# Fitting a minibinder to a coiled-coil surface

The surface this binder covers is a long, mostly helical face of a coiled coil domain-containing protein from Pseudomonadota, where aliphatic and aromatic side chains lie among charged ones. The 64-residue minibinder lays its first helix along that face, with further contacts from its second. Every structure and outcome here comes from computation, and none has been measured.

Target sequence: MTDKNAYIEKAKAKIDEWNAEIDKMKAQVDEADADAKIEAQKQLDEAREQRDEAEAKLKELREASDDAWDDMKAGFDKAWDSISGAFDNAMSRFK

Starting binder: SPKLISITRTIFILRVLSAIIKLIIVIVDNIDDGKGDMEEIDSAVSKAKNLVDESAEILKKLRQ

Computed backbone of the complex, before any changes:
Amino acid sequence: MTDKNAYIEKAKAKIDEWNAEIDKMKAQVDEADADAKIEAQKQLDEAREQRDEAEAKLKELREASDDAWDDMKAGFDKAWDSISGAFDNAMSRFK
Amino acid sequence: SPKLISITRTIFILRVLSAIIKLIIVIVDNIDDGKGDMEEIDSAVSKAKNLVDESAEILKKLRQ
């Protein structure tokens, strides 16, 4: 029980971190030249939509059966490490 | 073209964020299915990693 809830809070904290990056990107989109702004705004809207859906999914996970979580925990942990690593790599390599 | 590089970087960061956030959705959907299919999760992780690599190469070429 507490194991699942602790993991959901970890994931929510990570989404909050990514939210801060989205907010920083909004400022850069607002400053973009007209030619690039349309595509950048589209990508910003898509990231916000995915963020909203992911938050809703974490809420559903909190209400889901603990048996389902126990079956998936190991796979989720491995995927999560890869996800966090990919983001950090992107931020470093994109300067 | 520093402004072009900056906005291109912004677009790629947003694409990567969308892909990474989607993984949470995929994981929760696999819990709901009751199948626990790690191949779908592994495929989504690989796709996100490939997007990062492809985007970094484009930015590198743009800076040349």

Each design makes substitutions in the incumbent, the best binder so far. Target residues are marked as such, and all others belong to the binder.

## The middle of the interface

Q: How does the starting binder fare with S18T in helix 1 and K49V in helix 2?

A: It ranks about the same, so neither is kept. Threonine preserves serine's hydrogen bond to the backbone of target A47 and adds packing against target E46 and Q50. Position 49 only grazes the target either way, while V45 and A56 lose some contact.

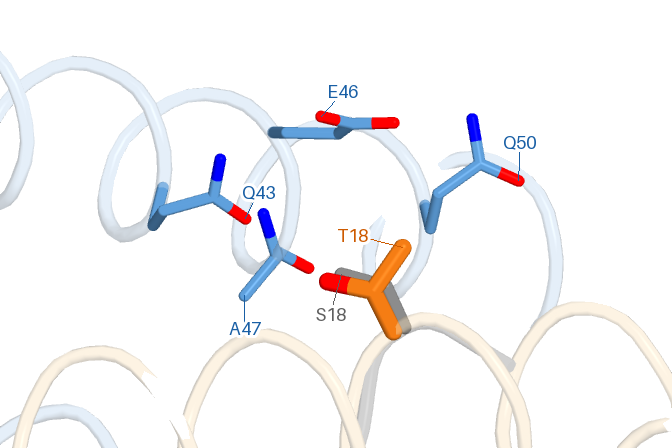
S18T, with the old side chain gray, the new one orange, and target Q43, E46, A47 and Q50 blue. Throughout, dashed lines are the polar contacts of just the one model drawn; the discussion ignores those that don't recur across predictions.

Q: What happens with I21F, about a turn along helix 1?

A: This design ranks far higher and becomes the incumbent. Isoleucine lies against target W18, Q50 and R51. Phenylalanine keeps those partners and also reaches target I15, I22 and A54, suggesting that the ring fills a hydrophobic hollow that isoleucine leaves partly empty.

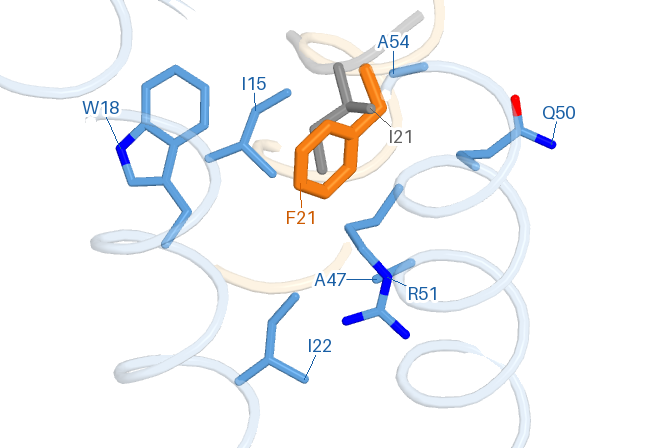
I21F among target I15, W18, I22, Q50, R51 and A54.

## Around the target's loops

Q: What does I7D do near the start of helix 1?

A: It is predicted to stabilize the complex and is carried forward. Aspartate gives up target A40, stays against target A32 and A36, and hydrogen-bonds to the backbone of target D33. K3 also engages this region. These gains apparently outweigh the repulsion expected between D7 and target D33.

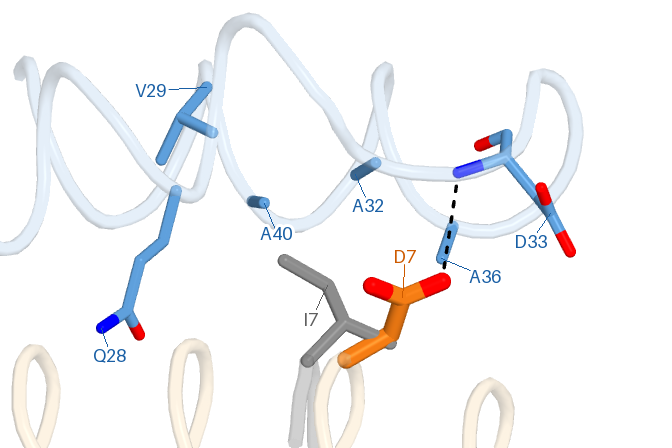
I7D beside target A32, D33, A36 and A40.

Q: Where does F12L in helix 1, combined with A56S in helix 2, rank?

A: Roughly level with the incumbent, which stays. Leucine meets target F94 as phenylalanine does, so a ring seems dispensable here. Serine gains a hydrogen bond to target R93 but loses alanine's contact with target F94, possibly an even trade.

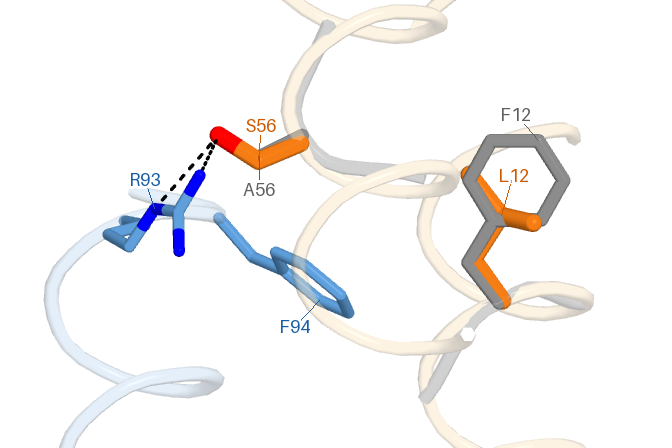
F12L and A56S beside target R93 and F94.

## The facing helices

Q: How about L14T in helix 1 together with A56V?

A: The design ranks far lower and is dropped. Both positions keep their partners: target M25, Q43 and L44 for residue 14, and target R93 and F94 for residue 56. Elsewhere contacts shift, with F21 losing target A54. Small, polar threonine may fill leucine's space poorly, or valine may crowd its site, but the two effects cannot be separated.

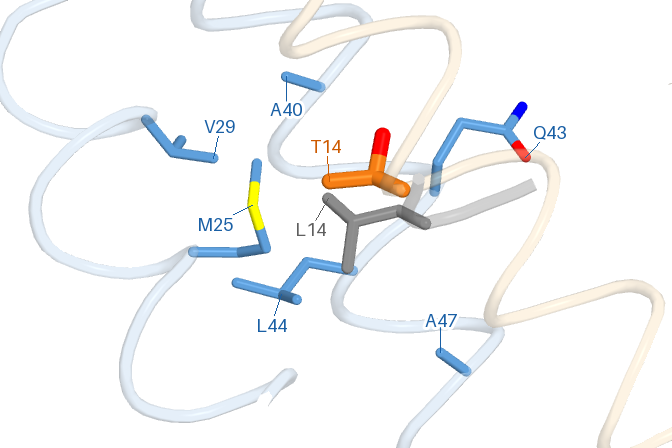
L14T among target M25, V29, A40, Q43, L44 and A47.

Q: Does K49Q in helix 2 change the ranking?

A: Not appreciably, and lysine stays. Both side chains merely brush target S82, so the charge at this peripheral position probably matters little.

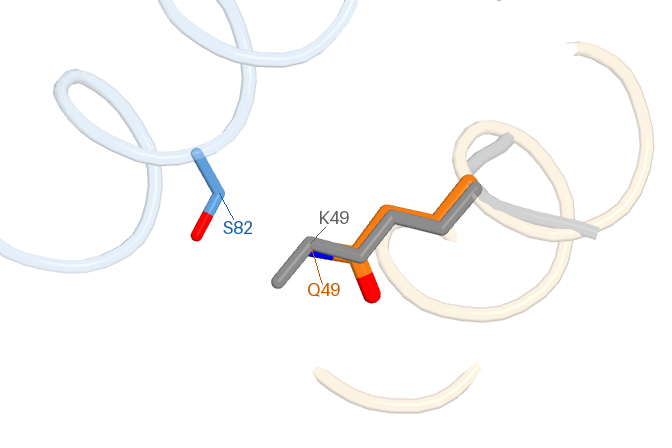
K49Q near target S82.

## The target's C-terminus

Q: What is the effect of R63Y, at the end of helix 2?

A: It is predicted to destabilize the complex, so the incumbent stands. Arginine hydrogen-bonds to the backbone of target F94 and K95, whereas tyrosine only skims target K95. The stiff ring probably cannot replace a long, flexible hydrogen-bond donor here.

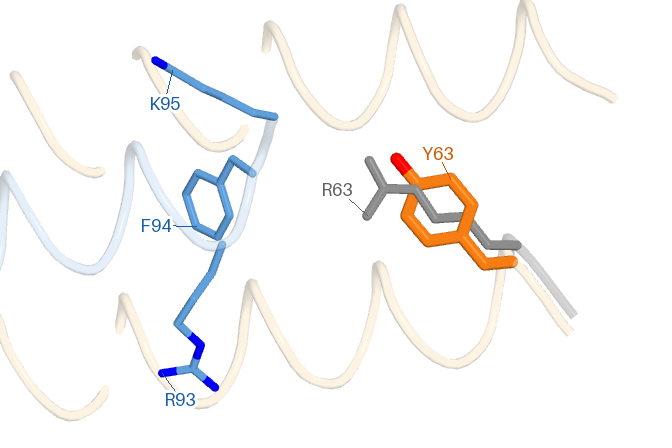
R63Y beside target R93, F94 and K95.

## Along the binder's first helix

Q: What if S18T is paired with D32L, farther along helix 1?

A: The pair ranks higher, and both substitutions enter the incumbent. T18 keeps the backbone hydrogen bond to target A47 and adds contact with target E46. D32 has no consistent partner, but leucine settles against target E60 and L61 and removes a negative charge near that glutamate. Leucine is a plausible source of the gain, since the earlier design with S18T ranks level, but neither substitution is tested alone.

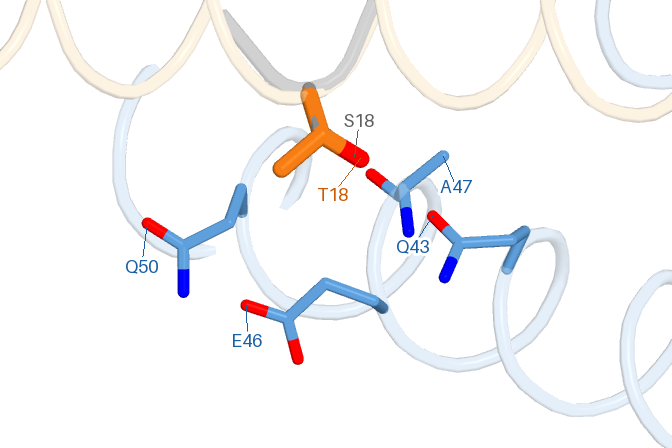
S18T with target Q43, E46, A47 and Q50.

Q: How does T10L, early in the same helix, compare?

A: The ranking hardly moves, and threonine remains. Leucine retains target M25 and Q28 and extends to target V29. An added contact does not necessarily mean stronger predicted binding.

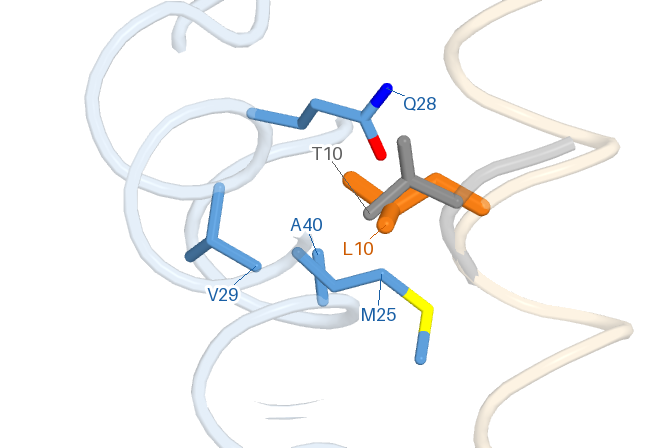
T10L near target M25, Q28 and V29.

Q: And K3R, near the binder's N-terminus?

A: It ranks about the same and is not adopted. Either basic residue hydrogen-bonds to the backbone of target E31 and rests on target D33. Arginine loses contact with target A32 at no evident cost.

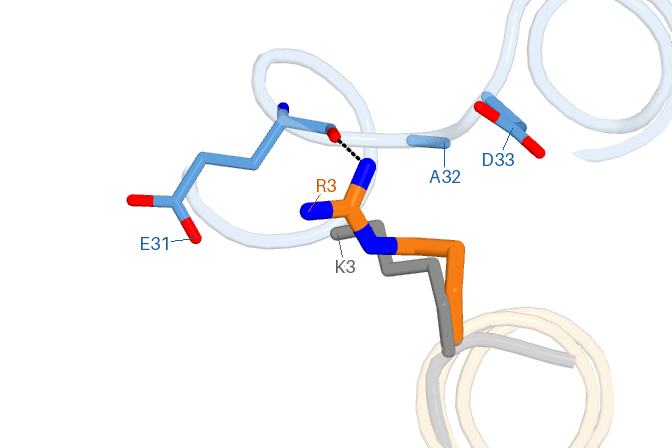
K3R beside target E31, A32 and D33.

Q: What comes of V16I, which adds a carbon midway along the helix?

A: Predicted stability is essentially unchanged, so valine stays. Valine touches target A90 and F94, and isoleucine retains only the latter. The extra bulk finds no new partner.

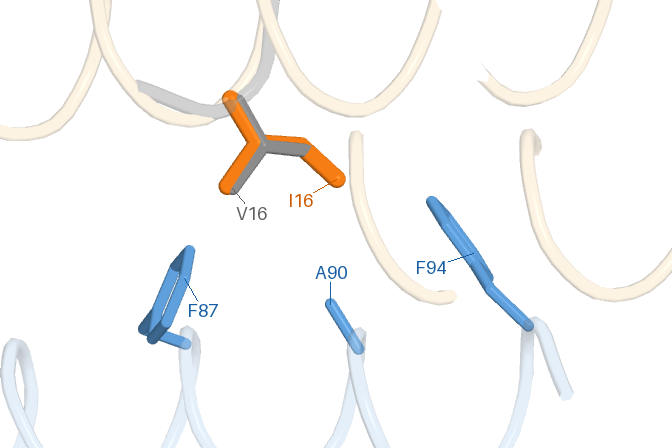
V16I near target F87, A90 and F94.

Q: How does I25F, a turn beyond F21, fare?

A: It ranks alongside the incumbent without replacing it. The ring keeps target E53 and K57 but loses target A54, while I24 and V28 gain some packing. Unlike F21, it reaches no new target residue, perhaps because it lies among charged side chains with no hollow to fill.

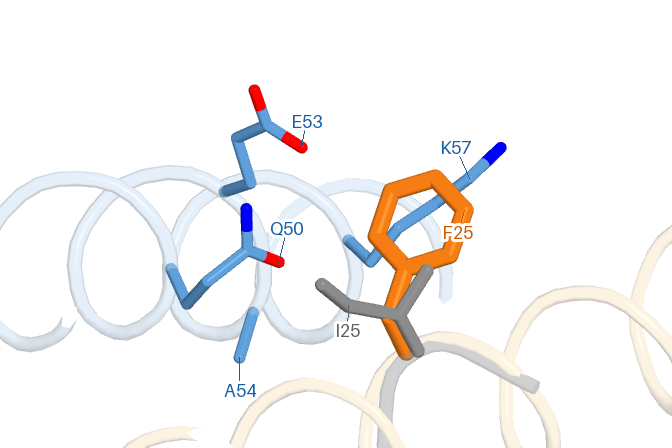
I25F beside target Q50, E53, A54 and K57.

Q: What does R9Y do, early in helix 1?

A: Little changes in the ranking, and arginine is retained. Tyrosine stays against target F94 and trades the hydrogen bond to its backbone for contact with target M25, while I13 loses target M91. The gains and losses may cancel.

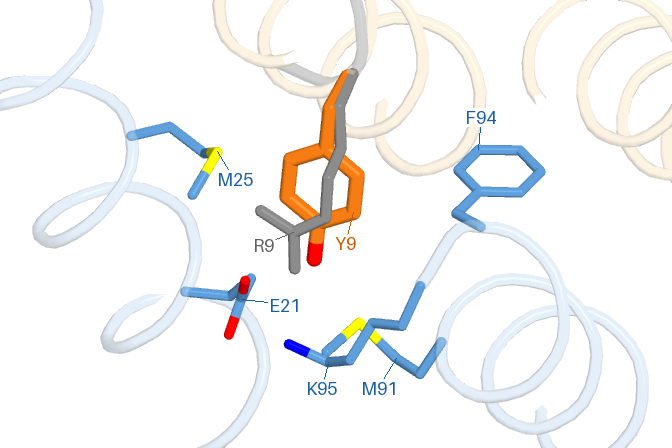
R9Y among target M25, M91, F94 and K95.

Q: Where does L23T, a smaller and more polar residue in mid-helix, leave the design?

A: It ranks higher and becomes the incumbent. Both side chains contact target I83, so the local contacts do not explain the gain. Elsewhere I24 picks up target I83, V52 gains target A86, and V45 moves from target S82 to target A79. The smaller residue may let both helices seat differently.

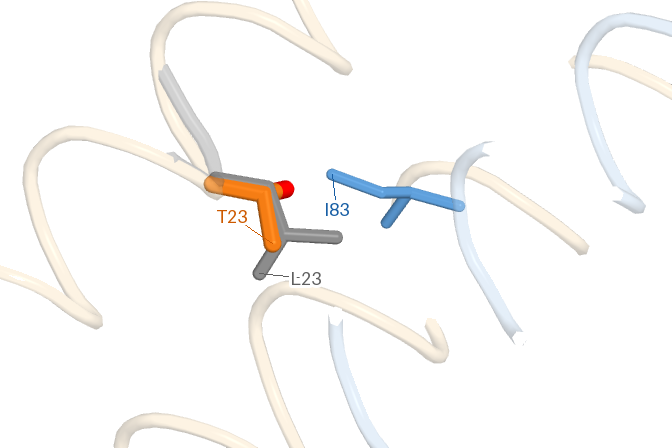
L23T next to target I83.

## Charged positions at the interface

Q: What follows from R15S in helix 1?

A: The design ranks about level, and R15 stays. Arginine forms a salt bridge with target E39 and lies along target Q43, whereas serine just hydrogen-bonds to target Q43. The new bond may compensate, or the salt bridge may be worth little, as is common near solvent.

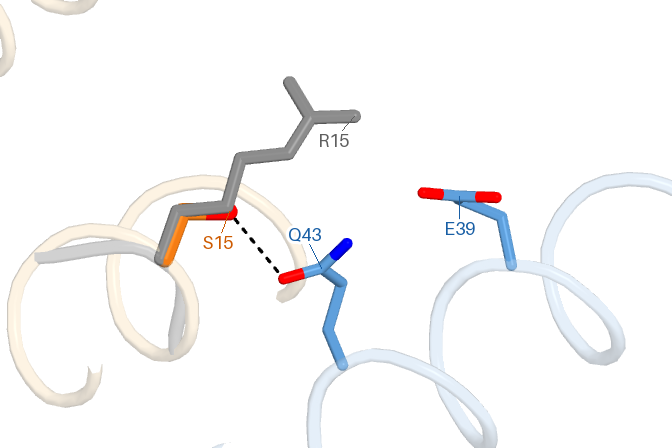
R15S beside target E39 and Q43.

Q: How does R9K, which keeps the positive charge, rank?

A: Much the same, leaving the incumbent in place. Lysine still leans on target F94 but lacks arginine's hydrogen bond to its backbone. Together with R9Y, this suggests that the bond is dispensable.

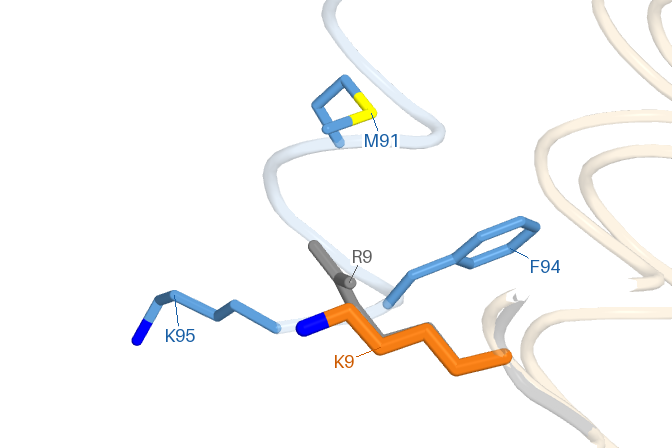
R9K near target M91, F94 and K95.

## The whole interface

The best design carries I7D, S18T, I21F, L23T and D32L. It ranks far higher than the start, and its interface is predicted with confidence.

Final binder: SPKLISDTRTIFILRVLTAIFKTIIVIVDNILDGKGDMEEIDSAVSKAKNLVDESAEILKKLRQ

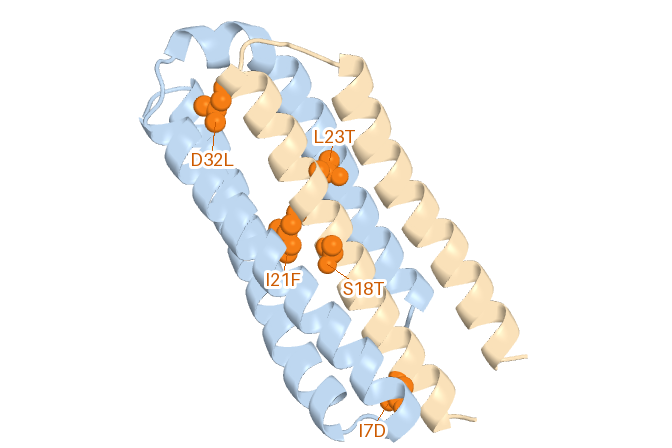
The final complex, with the target pale blue, the binder pale orange, and side chains that differ from the start as orange spheres.

The predictions favor a long hydrophobic stripe on helix 1, running through I13, L14, L17, I20, F21, I24, V28 and I31. The clearest preference is for phenylalanine at 21, reaching toward target I15, W18 and I22. Nonpolar residues from both helices, including F12, V16 and L59, gather around target F94.

Polar groups are favored where they meet the target's backbone: aspartate at 7 by target D33, and arginine at 63 by the target's C-terminus. Threonine is preferred to leucine at 23, and leucine at 32 is favored in combination with threonine at 18.

Positions 3, 9, 10, 12, 15, 16, 25 and 49 tolerate the substitutions tried, with no clear predicted benefit. The changes to avoid, on these predictions, are tyrosine at 63 and, above all, threonine at 14 combined with valine at 56.